User: The target is a helix-turn-helix DNA-binding domain protein from Rerduovirus: MTTLGADLDLIEKYEIALDSLDDLHNENNLLKAEVRQLKAKYDNRPKLSPQDVRDIRLAHKRKEASTAELADMFGVNRATIYRTVIGAYH

The starting design is a 92-residue minibinder: DLRELERRAEQNNIMIEGLDDVISMMEIKFTASPSALRDEKFLRKLLDKVERSRKEIARKLREGSLAAQVPFFDSLIDLIINKIESLLRALQ

Computed backbone of the complex, before any changes:
Amino acid sequence: MTTLGADLDLIEKYEIALDSLDDLHNENNLLKAEVRQLKAKYDNRPKLSPQDVRDIRLAHKRKEASTAELADMFGVNRATIYRTVIGAYH
Amino acid sequence: DLRELERRAEQNNIMIEGLDDVISMMEIKFTASPSALRDEKFLRKLLDKVERSRKEIARKLREGSLAAQVPFFDSLIDLIINKIESLLRALQ
Repeated sequence: MTTLGADLDLIEKYEIALDSLDDLHNENNLLKAEVRQLKAKYDNRPKLSPQDVRDIRLAHKRKEASTAELADMFGVNRATIYRTVIGAYH
Repeated sequence: DLRELERRAEQNNIMIEGLDDVISMMEIKFTASPSALRDEKFLRKLLDKVERSRKEIARKLREGSLAAQVPFFDSLIDLIINKIESLLRALQ
């Protein structure tokens, strides 16, 4: 059961595509594992506690600190502070 | 650093999605019944799908800073298109 030369070229390209896909999946699995390990080491402290949320909202309501200052003080992203003060964490 | 690793993983996901699409289109040609491969309506629908997929793959590659990969995907897609067009010509 032989195929014509053009069909053989398509089969060869199909095999190359499959090999490339396998390589990318393998690399991505390794990258995901490394990301998980770094996230565990880098962000090992708890997220904002309920008390922290209350403190942030109070300080913002009283205009005692900017969202940037609160992010720095509590060790979180400014986006997290923003969501906290608009009530997304109710 | 963590941000760079996450960027590389996202780029790989874009490549994976593009390869999945191309492989799926190639596999239809290999697995379609002989009667489907002689059905002009089926072949024209498949050609339309392939052309739309070409545009979407190229857009995602460019958005993901993978524009250099567009010629690779185009070369694979051209083989698929040329085969479909050959099948359509054989129906004339």

Where does it sit?

Model: The binder's helix 1 runs along a helical stretch of the target, from Leu10 to Lys39, meeting mostly nonpolar side chains with polar ones among them. Its helix 4 lies beside target Asp7 and Lys13. All structures and binding outcomes here are computed predictions, not measurements.

User: What does L79A do?

Model: It is predicted to impair binding. Binder Leu79, on helix 4, rests against target Lys13. With alanine the complex has no reliable modelled arrangement, so the loss of useful nonpolar surface is only an inference. The start remains the reference, meaning the best design so far.

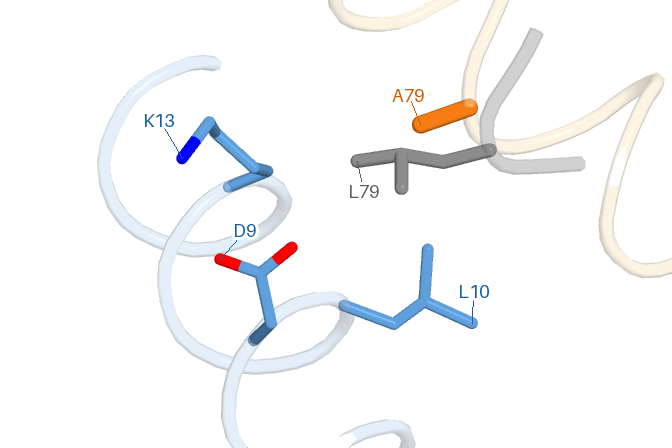
L79A laid onto the earlier design's pose, with the old side chain gray, the new one orange, and target Asp9, Leu10 and Lys13 blue. Dashes in these pictures mark polar contacts in a single prediction; the description keeps to bonds found in a majority of the models.

User: How about N12Y?

Model: Predicted affinity falls. Binder Asn12, on helix 1, fits against target Leu24 and Asn28. The tyrosine variant cannot be placed with confidence, perhaps because the ring is too bulky for the space between the helices.

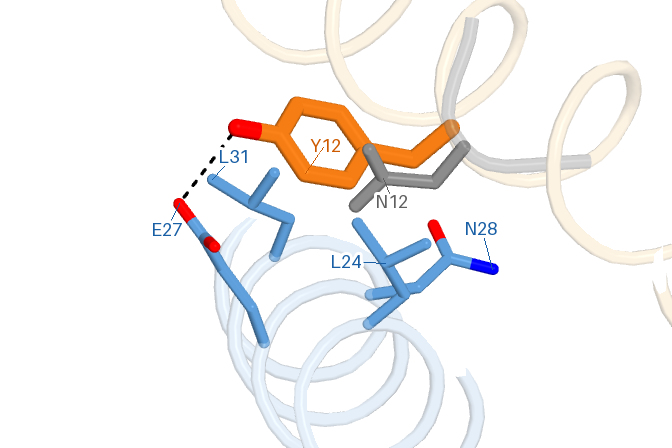
N12Y beside target Leu24, Glu27, Asn28 and Leu31.

User: And L79V?

Model: Predicted binding is much stronger, and this variant becomes the reference. Valine keeps leucine's contact with target Lys13 and adds target Leu10, although binder Phe30 loses target Ile11. A compact, branched side chain may seat helix 4 better while supplying surface that alanine lacks.

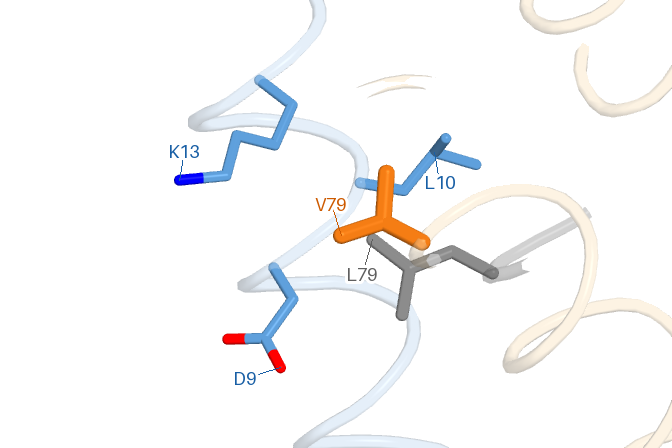
L79V with target Asp9, Leu10 and Lys13.

User: What happens with L76K?

Model: The mutation is predicted to be severely damaging. Binder Leu76, also on helix 4, lies against target Lys13, and the variant has no dependable pose. Leucine can cover the hydrocarbon stem of that target lysine, whereas another lysine plausibly brings like charges together.

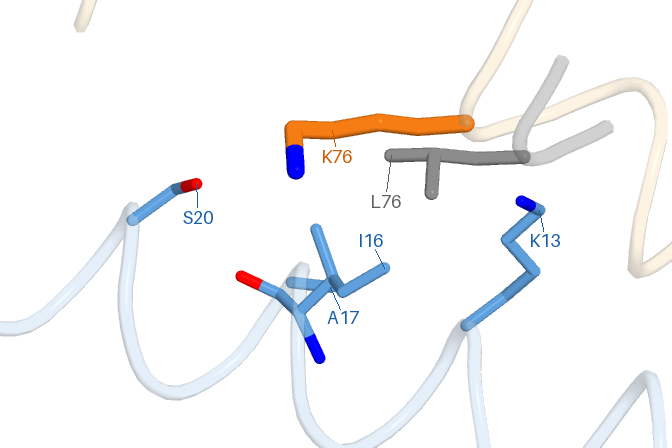
L76K laid onto the earlier design's pose, near target Lys13, Ile16, Ala17 and Ser20.

User: What about M26Q?

Model: Predicted affinity falls sharply. Binder Met26, on helix 1, touches target Leu10, Lys13 and Tyr14. Glutamine gives up Lys13, and binder Ile23 also loses target Leu21. The two side chains are similar in length, so the likely problem is a polar amide in largely nonpolar surroundings.

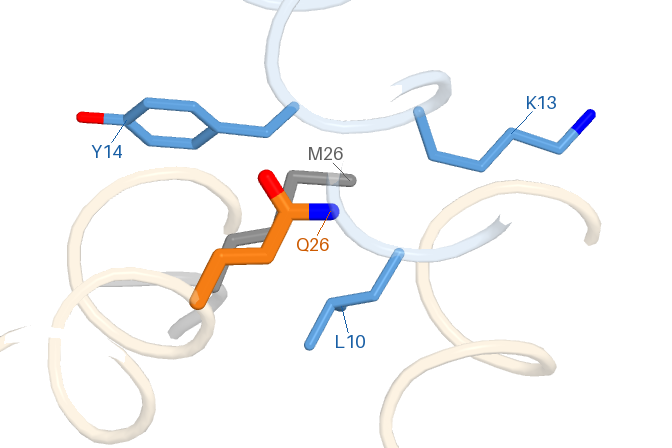
M26Q among target Leu10, Lys13 and Tyr14.

User: How does L19N fare?

Model: Predicted binding is weaker. Binder Leu19, midway along helix 1, covers target Ala17, Ser20 and Leu21. Asparagine keeps Leu21 and hydrogen-bonds to Ser20 but loses Ala17, and the hydrogen bond from binder Asn13 to target Asn28 disappears. The new bond apparently does not repay those losses.

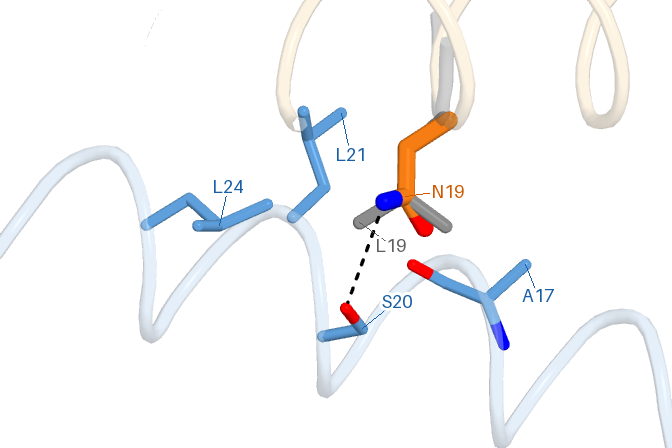
L19N facing target Ala17, Ser20, Leu21 and Leu24.

User: What does the D20H trial show?

Model: Predicted affinity is about the same, so the reference stays. Binder Asp20 only grazes target Leu21, and histidine meets it more fully. Meanwhile, binder Leu2 loses target Leu38, and binder Glu6 loses its salt bridge to target Lys39. The gain and losses may offset each other.

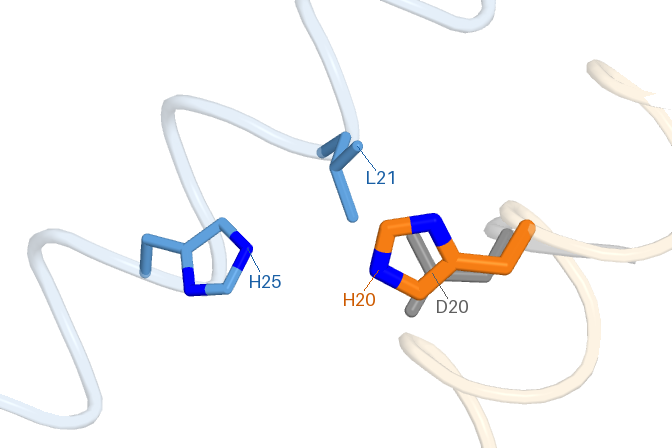
D20H near target Leu21 and His25.

User: And K29I?

Model: It is predicted to improve binding and joins L79V in the reference. Binder Lys29, on helix 1, touches target Leu10 and, in the L79V design, forms a salt bridge with target Asp7. Isoleucine drops the bridge and keeps Leu10, while neighbouring binder Phe30 gains target Leu10 and Ile11. A fuller hydrophobic cluster seems worth more here than the charge pair.

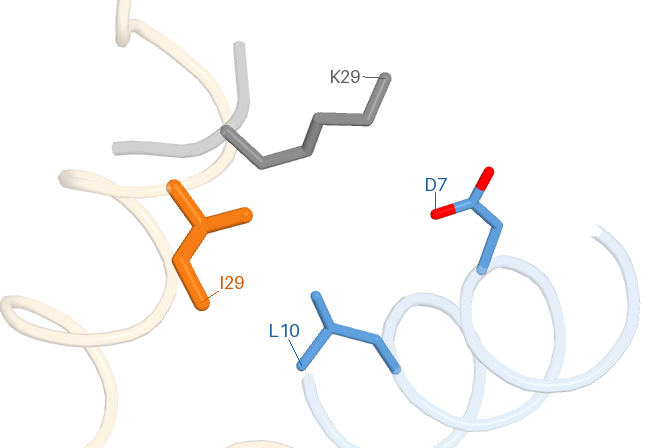
K29I beside target Asp7 and Leu10.

User: What is the effect of A9I?

Model: Predicted affinity rises, and the reference becomes A9I/K29I/L79V. Binder Ala9, on helix 1, scarcely reaches target Asn28 and Leu31. Isoleucine settles against target Leu31 and Lys32, probably filling space that a methyl group leaves open.

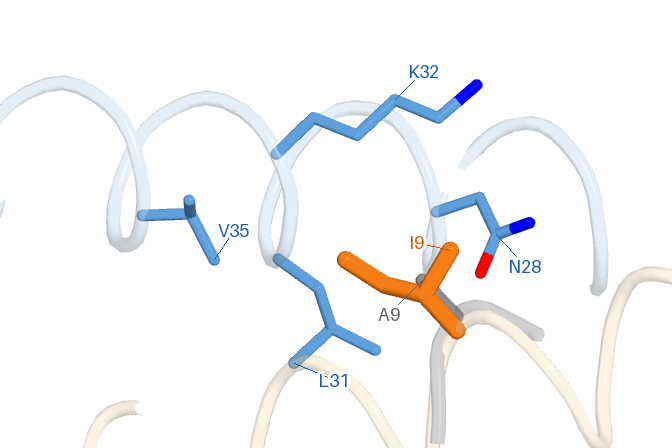
A9I with target Asn28, Leu31, Lys32 and Val35.

User: How about D20E?

Model: It is predicted to be tolerated, without a clear gain, and is not kept. The longer glutamate lies against target Leu21, which aspartate only skims. As with histidine, more contact at this spot brings no evident benefit.

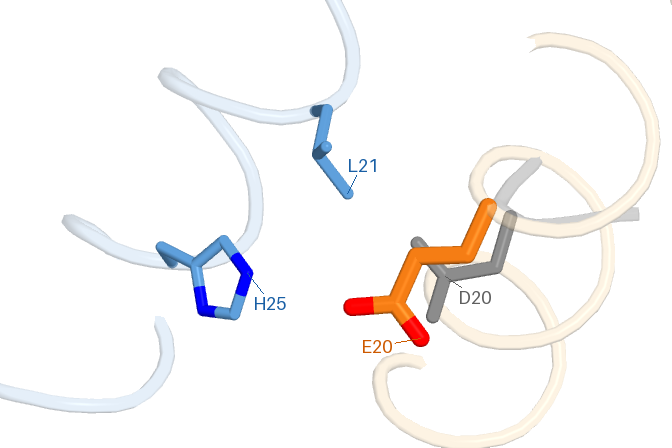
D20E near target Leu21 and His25.

User: What does I23V do?

Model: Predicted binding hardly changes, and the reference keeps isoleucine. Binder Ile23 spans target Ala17, Leu18 and Leu21, while valine retains only Leu18. The contacts do not explain why that loss costs so little.

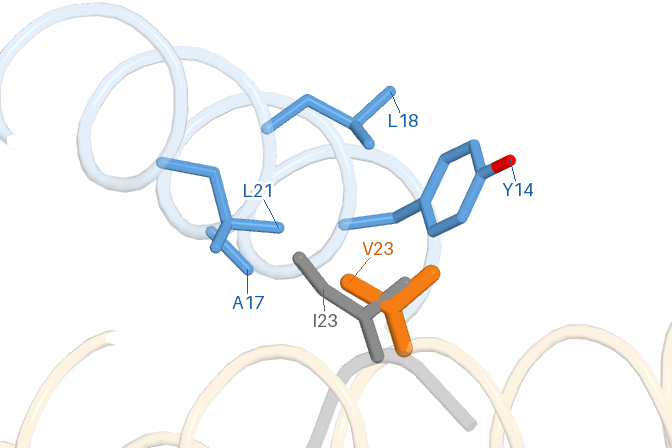
I23V facing target Tyr14, Ala17, Leu18 and Leu21.

User: And R89E?

Model: Predicted affinity holds level, so the reference stands. Binder Arg89, on helix 4, hydrogen-bonds to the backbone of target Met1, whereas glutamate makes no lasting contact. A bond to a presumably mobile chain end may be worth little.

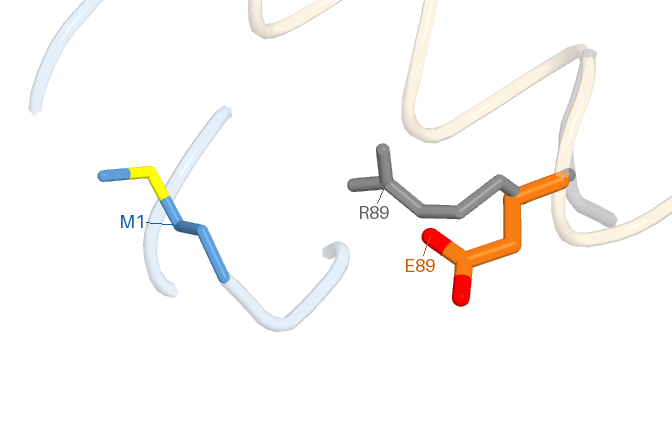
R89E near target Met1.

User: How does L76V fare?

Model: This mutation is predicted to be tolerated, but is not carried forward. Valine touches target Lys13 as leucine does. Set beside L76K, that suggests nonpolar character matters more at this position than exact size.

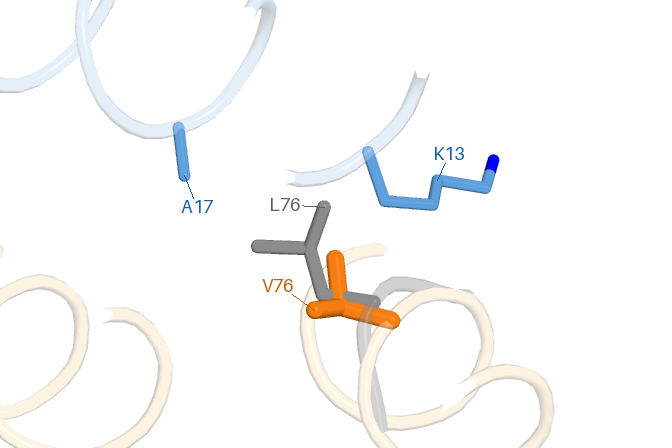
L76V beside target Lys13 and Ala17.

User: What about I80E?

Model: Predicted binding is essentially unchanged, as is the reference. Binder Ile80, on helix 4, only brushes target Leu10, and glutamate does likewise. The position is probably peripheral enough to accept a charge.

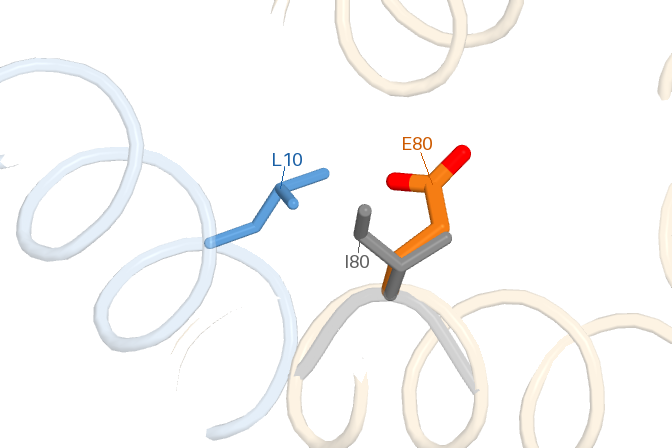
I80E near target Leu10.

User: What happens with M15E?

Model: It is predicted to impair binding. Binder Met15, on helix 1, leans on target Leu24, which glutamate hardly reaches. Contacts also shift elsewhere: binder Leu19, Met26 and Ile29 lose target Ala17, Lys13 and Leu10, respectively, while binder Leu66, Phe72 and Phe73 gain target Leu24, Lys13 and Ala17. A carboxylate is a poor partner for leucine and may nudge the binder into a less favourable fit.

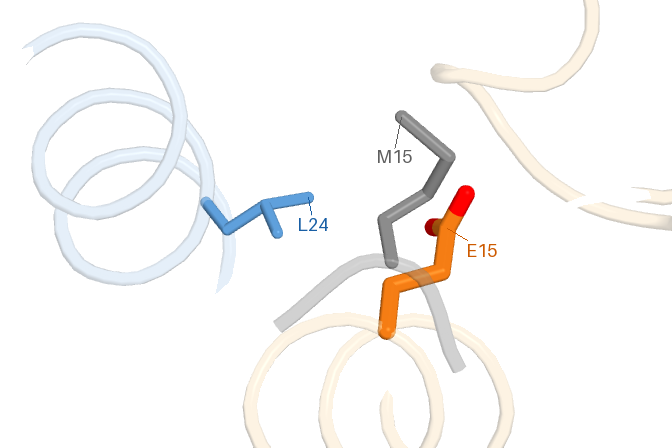
M15E beside target Leu24.

User: And L2I?

Model: Predicted affinity stays about where it is, and the mutation is not kept. Binder Leu2, at the start of helix 1, meets target Val35 and Lys39. Isoleucine keeps Lys39 and trades Val35 for target Leu38 and Tyr42, apparently an even exchange.

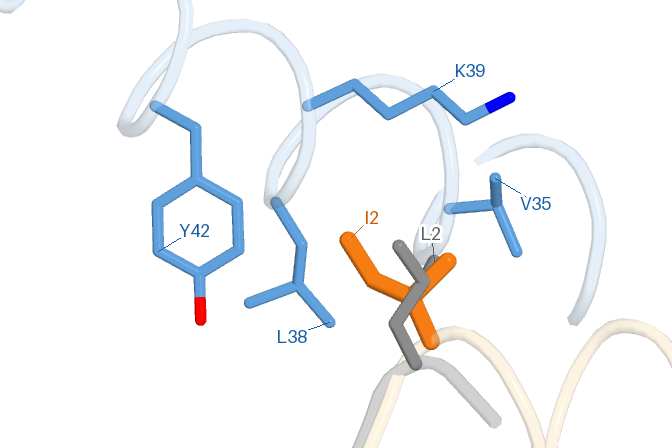
L2I with target Val35, Leu38, Lys39 and Tyr42.

User: Which design is best overall?

Model: It is A9I/K29I/L79V, with much stronger predicted binding than the start and a confidently modelled interface. Its sequence is: DLRELERRIEQNNIMIEGLDDVISMMEIIFTASPSALRDEKFLRKLLDKVERSRKEIARKLREGSLAAQVPFFDSLIDVIINKIESLLRALQ

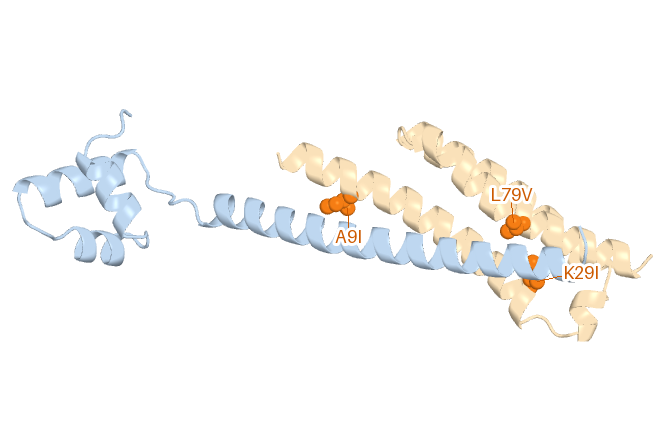
The whole final complex, with the target pale blue, the binder pale orange, and the A9I/K29I/L79V side chains as orange spheres.

User: What does this target want from a binder?

Model: The predictions favour a long nonpolar stripe on binder helix 1: Ile9 against target Leu31 and Lys32, Met15 against target Leu24, Leu19 against target Ala17 and Leu21, and Met26, Ile29 and Phe30 around target Leu10. On helix 4 they favour aliphatic side chains beside target Lys13, with leucine or valine at position 76, and valine ahead of both leucine and alanine at 79.

Polar contacts accompany the stripe. Binder Glu6, Arg8 and Lys83 pair with target Lys39, Glu27 and Asp7, respectively, though no trial mutates them, and binder Asn12 and Asn13 hydrogen-bond to target Asn28. Binder positions 2, 20, 23, 80 and 89 accept the substitutions tried.

The predictions argue against polar or charged replacements at binder positions 15 and 19, and especially at 26 and 76. They also disfavour a bulky ring at 12 and trimming 79 down to alanine.